Nanobody designs against a Sciscionella PASTA domain-containing protein

The target, a PASTA domain-containing protein from Sciscionella: MSRFGLRFRETRQVPVPSLLGLTGSEARSRASKEGLRLIEFGEGARVVSQDPMAEIWAPPGAAVTVWLDGLDVDAPPIPEPRSR

The starting nanobody, numbered sequentially like the target: QVQLVESGGGSVQAGGSLRLSCAASGKTLSEYNIGWFRQAPGKEREGVAALIGSDGSTYYADSVKGRFTVSLDNAKNTVYLQMNSLKPEDTALYYCAAQKLDDTIRMSRRYMDYWGQGTQVTVSA

Folding the sequences together gives this model.
């Protein structure tokens, strides 16, 4: 009975939020509220890129990848780079 | 304790391909999130690719998306980085790293628990 499958069997998708311009902490909080997993690249202060882009529909629990760039004046120093 | 050993680096001309390997011993990589990082001379080490050991999903930095592919061979306990369409700006020392499984994945030096020694990739124009 395709009628029922079409009407109530939506893809179980959620719209990906816009994370652009958020700090890593804000992006993590926003993704958590939407039930999405966040994958962060980079050491910067704010999200400059995301995938999927905002308003794309994704399954619950899907990952959103963000790239953090820009000067992070509030970040603690990366543990000692004088290793060697 | 997990030990990571990278291999497969070398010199290649722009447009070429290389495949890096990261062999692990001590623990199975399916228990970790695995990352590839690179460090060009004079630059900070940056994460370029991630693989979630528990489900095999992969994620990439924008600078390499569509060109790099990560995969896991559970039988060999080895993660691969396939690098295609290489550019001179991909020249760097490439590192494999592992962090304990977590729902939040942060590809950052400060959050990785284990590191390999690195393998050099040089891409000439």
């Amino acid at each position: 009975m395709s009628r029922f499958g079409l009407r109530f069997r939506e893809t179980r998708q959620v719209p990906v939020p816009s994370l652009l311009g958020l700090t890593g902490s804000e992006a993590r909080s926003r993704a958590s509220k939407e039930g999405l997993r966040l994958i962060e690249f980079g050491e910067g202060a704010r999200v400059v890129s995301q995938d999927p882009m905002a308003e794309i529909w994704a399954p619950p629990g899907a990952a959103v990848t963000v790239w953090l760039d820009g000067l992070d004046v509030d970040a603690p120093p990366i543990p000692e780079p004088r290793s060697r | 304790q997990v030990q990571l050993v990278e291999s497969g680096g070398g010199s290649v001309q722009a447009g070429g391909s290389l495949r890096l390997s990261c062999a692990a011993s001590g623990k199975t990589l399916s228990e970790y999130n695995i990352g590839w990082f690179r460090q060009a001379p004079g630059k900070e080490r940056e994460g370029v690719a991630a693989l979630i050991g528990s489900d095999g999903s992969t994620y990439y930095a924008d600078s390499v998306k569509g060109r790099f592919t990560v995969s896991l061979d559970n039988a060999k306990n080895t993660v691969y980085l396939q690098m295609n369409s290489l550019k001179p700006e991909d020249t760097a020392l490439y590192y494999c790293a592992a962090q304990k499984l977590d729902d939040t994945i942060r590809m950052s030096r400060r959050y990785m628990d284990y590191w390999g020694q690195g393998t050099q990739v040089t891409v000439s124009a």

All structures and effects here are model predictions, untested by experiment.

The first design puts methionine in place of the binder's Asp55 (CDR2) and lysine in place of Ile105 (CDR3). Per the model, binding moves sharply downward. Asp55 forms a salt bridge with target Arg37, while Ile105 rests on target Ile39 and makes backbone hydrogen bonds with target Leu38 and Glu40. The variant cannot be placed reliably; either losing the charge pair or putting charge on a greasy patch could explain that.

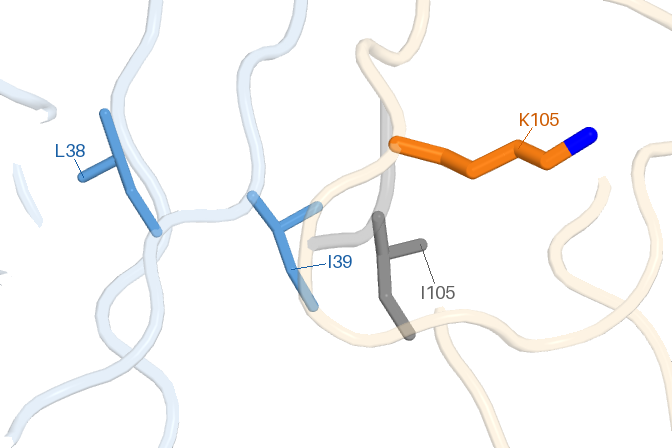
Lysine in place of Ile105 near target Leu38 and Ile39, with the old side chain gray, the new orange and the target blue. Only one of the repeated predictions is pictured each time, with dashes for its possible hydrogen bonds; the discussion ignores those that don't recur across predictions.

With arginine in place of both Ser57 and Tyr59 in CDR2, predicted affinity is far lower than for the running best, still the starting nanobody. Ser57 grazes target Arg37, and Tyr59 covers target Ile39, Phe41 and Ala63. No dependable pose emerges, perhaps because positive charge suits neither neighborhood.

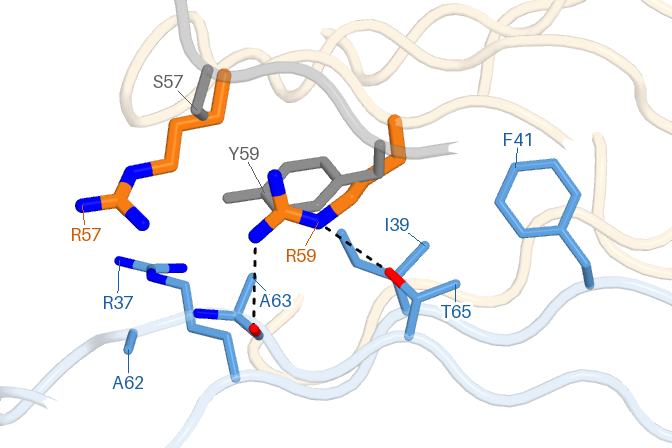
Arginines in place of Ser57 and Tyr59, with target Arg37, Ile39, Phe41 and Ala63.

Following a swap to phenylalanine in place of Asp103 in CDR3, the modelled complex shows improved binding. The aspartate only brushes target Arg37 and Leu38, whereas phenylalanine lies against target Leu36 and Arg37 and adds a backbone hydrogen bond to the latter. An aromatic ring can cover an arginine's long side chain, which may be the benefit. This becomes the running best.

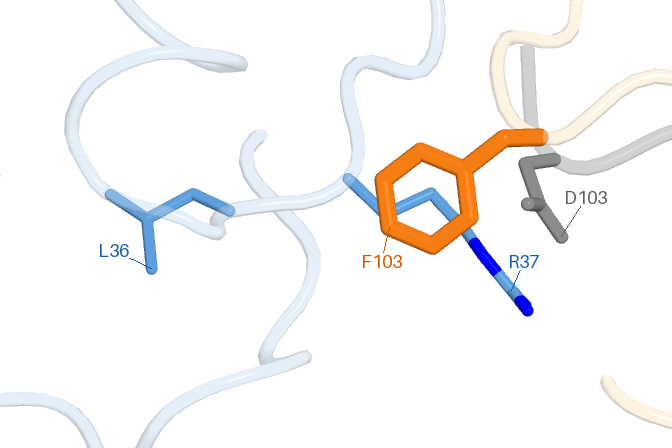
Phenylalanine in place of Asp103, beside target Leu36 and Arg37.

From what the model says, phenylalanine in place of Met107 in CDR3 likely diminishes binding. Like methionine, it touches target Phe41 and keeps a backbone bond with target Glu40, and it also reaches target Ile39. However, binder Ile52, Asp62 and Phe103 lose contact with target Arg37, Trp67 and Leu36, respectively. With these neighbors, the ring may fit only at a cost elsewhere.

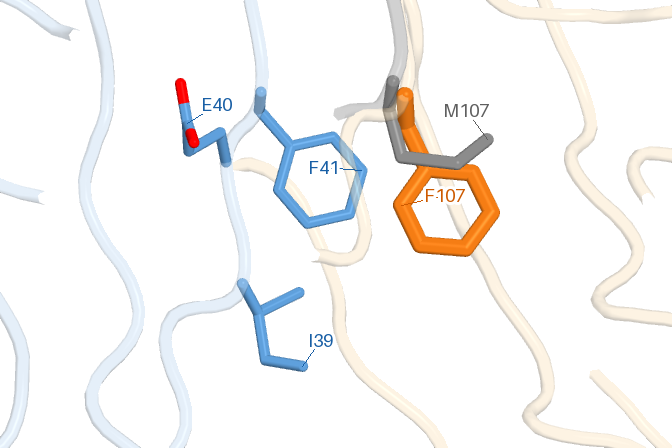
Phenylalanine in place of Met107, with target Ile39, Glu40 and Phe41.

With alanine in place of both Ile105 and Ser108 in CDR3, predicted binding appears enhanced. Ala105 keeps the contact with target Ile39 and the backbone bond to target Glu40, though not the one to Leu38. Ala108 gives up serine's hydrogen bond to target Glu43, and binder Arg109 now forms a salt bridge there. Smaller side chains may let the loop settle better, but neither swap can be credited alone. Both carry forward.

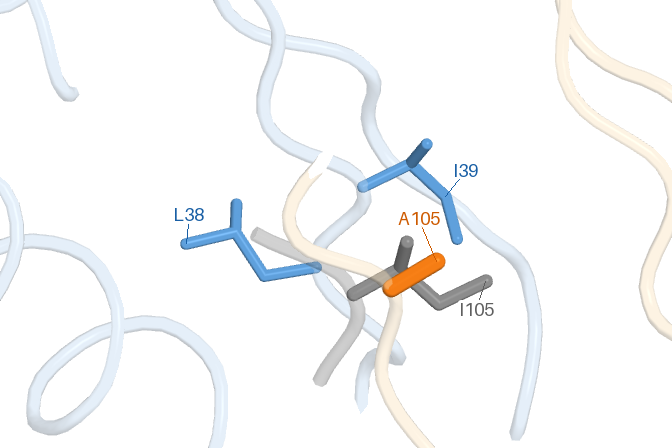
Alanine in place of Ile105, near target Leu38 and Ile39.

Next come isoleucine in place of Tyr59 and asparagine in place of Thr104 in CDR3. Modelled binding drops steeply relative to the running best. Tyr59 hydrogen-bonds to target Arg37 besides covering its hydrophobic patch, and Thr104 leans on target Leu38. The variant has no trustworthy pose, so the contacts cannot show which swap matters.

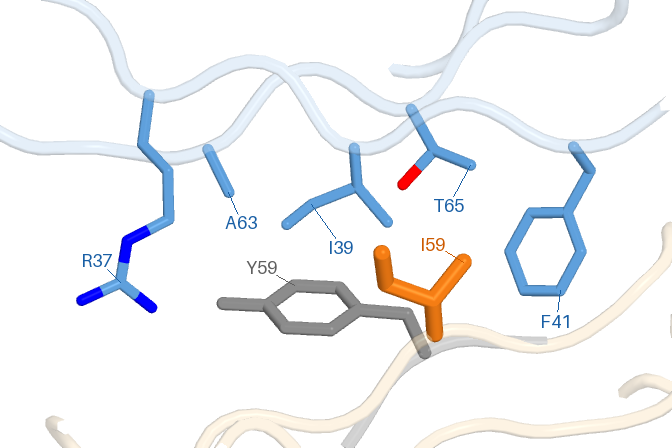
Isoleucine in place of Tyr59, overlaid on the earlier pose with target Arg37, Ile39 and Phe41.

For glycine in place of both Arg109 and Arg110 in CDR3, computed affinity is much lower than for the running best. Gly109 retains the backbone bond to target Glu43 but loses the salt bridge and side-chain contact. Arg110 only skims target Ile78 and Pro79, and Gly110 makes no lasting contact. The missing charge pair and a floppier loop are both plausible causes.

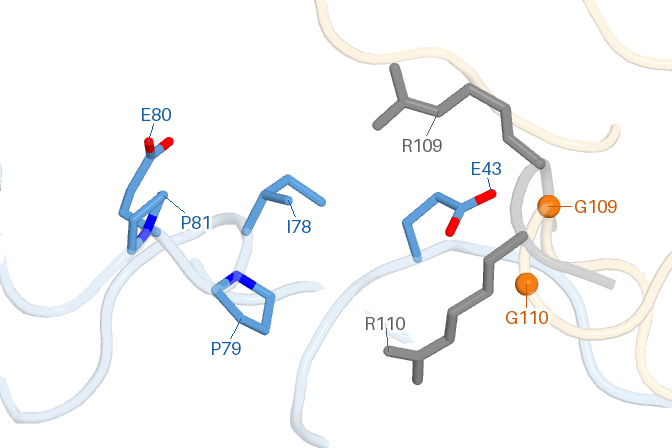
Glycines in place of Arg109 and Arg110, with target Glu43, Ile78 and Pro79.

Following isoleucine in place of Tyr59 together with phenylalanine in place of Met107, the predicted complex shows improved binding. Ile59 gives up tyrosine's bond to target Arg37 and sits against target Phe41, Thr65 and Trp67. Phe107 contacts target Ile39 and Phe41, with backbone bonds to Glu40 and now Gly42. Binder Ala50 and Ala61 also meet target Phe41, and binder Tyr60 gains a backbone bond to target Trp67, although binder Lys65 loses its salt bridge with target Asp51.

Each swap appeared earlier in a losing design, so context seems to matter: the smaller residue at 59 may leave room for the ring, or the new alanines may help. This is the new running best.

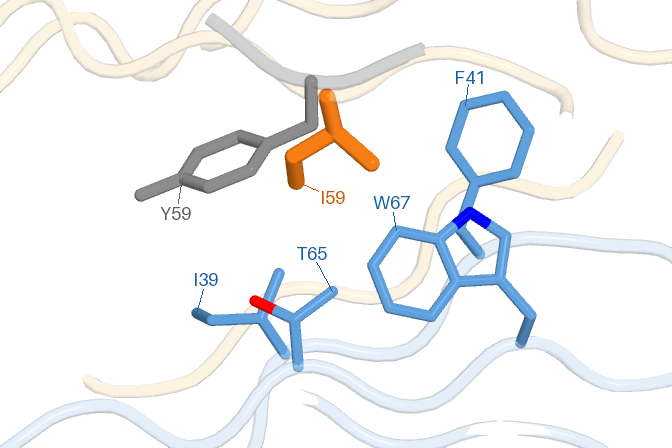
Isoleucine in place of Tyr59, with the old binder overlaid on the new pose beside target Phe41, Thr65 and Trp67.

The model says tryptophan in place of Thr104 likely weakens binding greatly. Threonine touches just target Leu38, while tryptophan also reaches target Arg28, Ser32 and Arg37. Yet the salt bridge from binder Asp55 to target Arg37 disappears, as does the bond from binder Tyr60 to target Trp67. The extra local contact seems to come at the expense of anchors elsewhere.

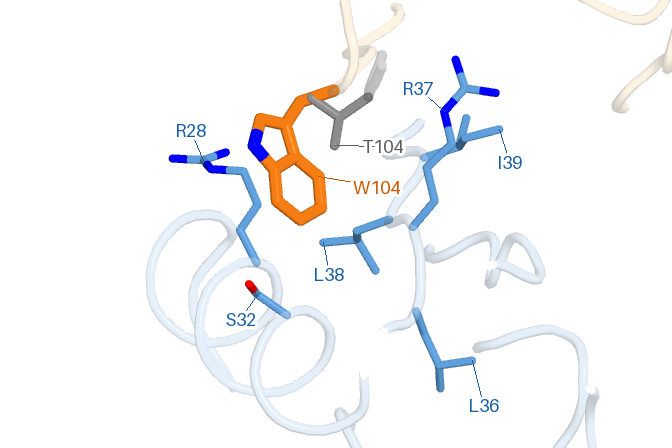
Tryptophan in place of Thr104, among target Arg28, Ser32, Arg37 and Leu38.

With glutamine in place of Ser54 in CDR2 and valine in place of Phe107, modelled binding appears severely diminished. Ser54 hardly meets target Arg37, whereas Phe107 covers target Ile39 and Phe41. The model finds no convincing pose. Valine may be too short for that patch, though glutamine could contribute.

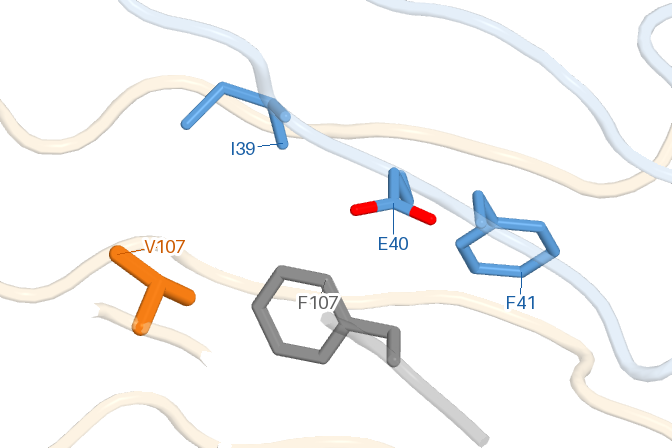
Valine in place of Phe107, overlaid on the earlier pose with target Ile39, Glu40 and Phe41.

Per the model, serine in place of both Phe103 and Arg106 in CDR3 moves binding downward. Ser103 loses hold of target Arg37. Ser106 still touches target Glu40 but lacks arginine's salt bridge to it, and the pose shifts. Arg106 also lies against the like-charged target Arg28, but any relief from removing that repulsion apparently fails to offset the losses.

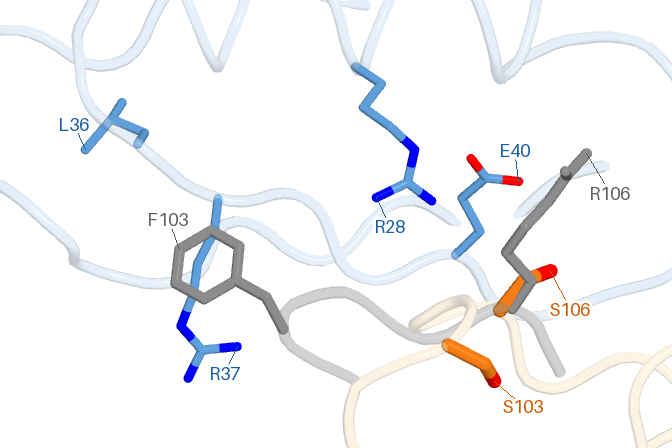
Serines in place of Phe103 and Arg106, with target Arg28, Leu36, Arg37 and Glu40.

With aspartate back in place of Phe103, predicted affinity is lower than for the running best. The close contact and backbone bond with target Arg37 dwindle to a glancing touch, and binder Phe107 loses target Ile39. This lone reversal supports the idea that covering the arginine serves better here than offering it an opposite charge.

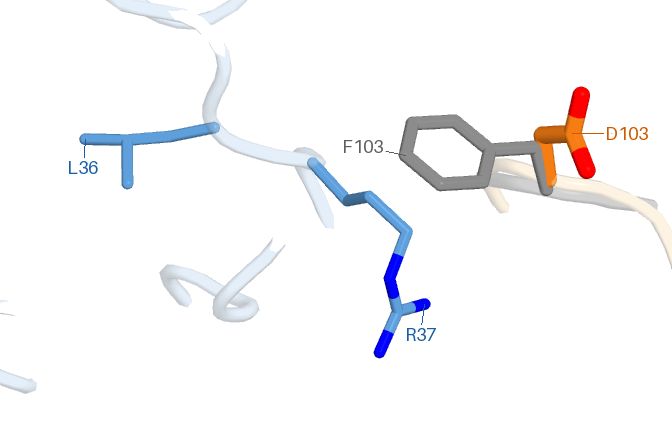
Aspartate in place of Phe103, beside target Leu36 and Arg37.

Following glutamine in place of Asp55 and valine in place of Arg110, the modelled complex shows badly impaired binding. Neutral glutamine cannot reproduce the salt bridge to target Arg37, and valine lacks the reach of Arg110, which rests on target Pro76. The pose is too uncertain to separate these effects.

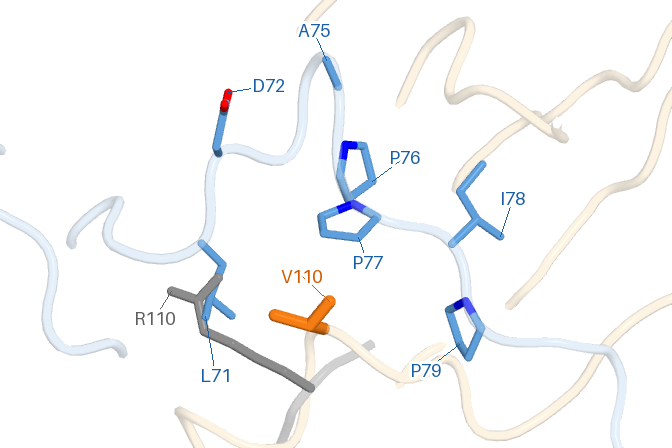
Valine in place of Arg110, near target Ala75, Pro76 and Ile78.

From what the model says, proline in place of Ala50 in CDR2 plus serine in place of Phe103 likely reduces binding drastically. Ala50 touches target Phe41, and Phe103 covers target Arg37. No reliable placement results. Besides the loss of the ring, proline may distort the binder's strand.

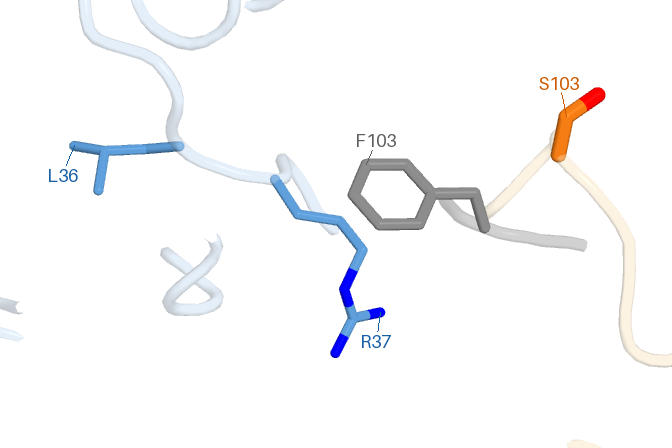
Serine in place of Phe103, with target Leu36 and Arg37.

With aspartate in place of Thr104 and leucine in place of Phe107, predicted binding appears greatly diminished. The model cannot settle on a pose. Aspartate brings charge beside target Leu38, and leucine replaces the ring over target Ile39 and Phe41, so either could be unfavorable.

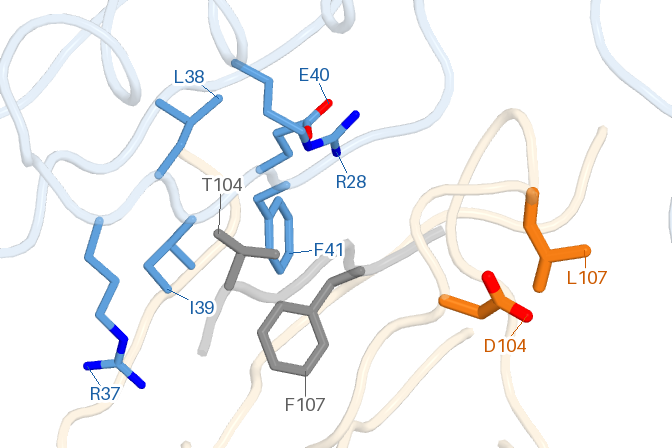
Aspartate in place of Thr104 and leucine in place of Phe107, overlaid on the earlier pose with target Leu38, Ile39 and Phe41.

With serine in place of Asp55 and glycine in place of Arg109, computed binding falls steeply. Ser55 makes no stable contact, and Gly109 keeps only its backbone bond to target Glu43, losing touch with target Ile78. The salt bridges to target Arg37 and Glu43 vanish together, which probably explains the drop.

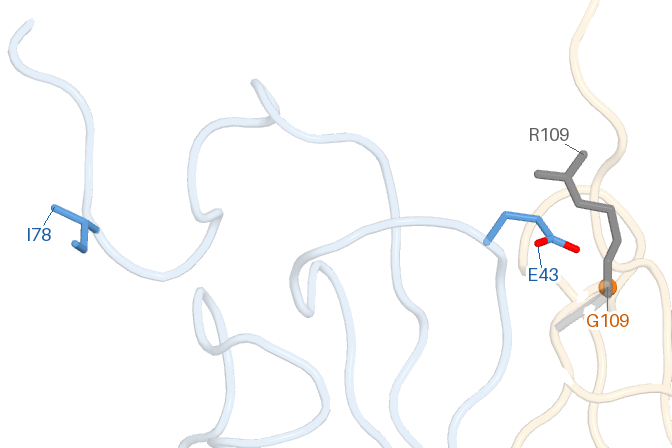
Glycine in place of Arg109, with target Glu43 and Ile78.

The best design overall carries Ile59, Phe103, Ala105, Phe107 and Ala108. It is predicted to bind far better than the starting nanobody, with a confidently modelled interface.

Its sequence: QVQLVESGGGSVQAGGSLRLSCAASGKTLSEYNIGWFRQAPGKEREGVAALIGSDGSTIYADSVKGRFTVSLDNAKNTVYLQMNSLKPEDTALYYCAAQKLDFTARFARRYMDYWGQGTQVTVSA

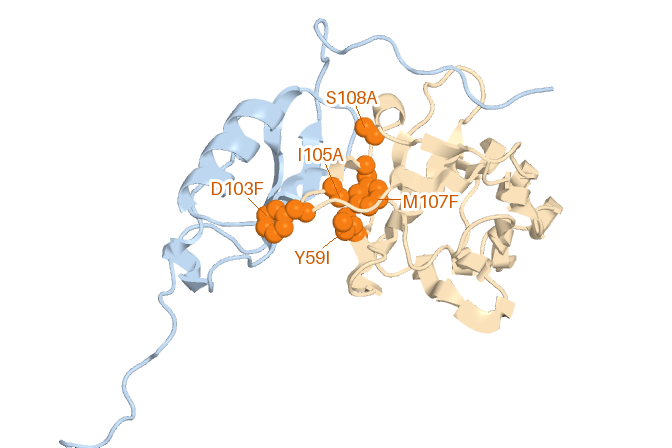
The final complex, with the target pale blue, the binder pale orange and the changed side chains as orange spheres.

The predictions favor a CDR3 that runs along the target's strand, with backbone bonds from binder Ala105 and Phe107 to target Leu38, Glu40 and Gly42. They favor hydrophobic cover for target Phe41 and its neighbors from binder Ile59 and Phe107 together, an aromatic ring at binder 103 against target Arg37, and small residues at binder 105 and 108.

Around that core, they favor keeping binder Asp55 paired with target Arg37, Arg106 with target Glu40 and Arg109 with target Glu43, plus binder Thr104 against target Leu38 and Arg110 against target Pro76. The things to avoid are breaking those charge pairs, adding bulk at binder 104, putting small polar residues at 103, and placing charge on the hydrophobic patch. Much of this rests on paired swaps, so the evidence is clearest at 103 and 104, while 107 depends on its surroundings.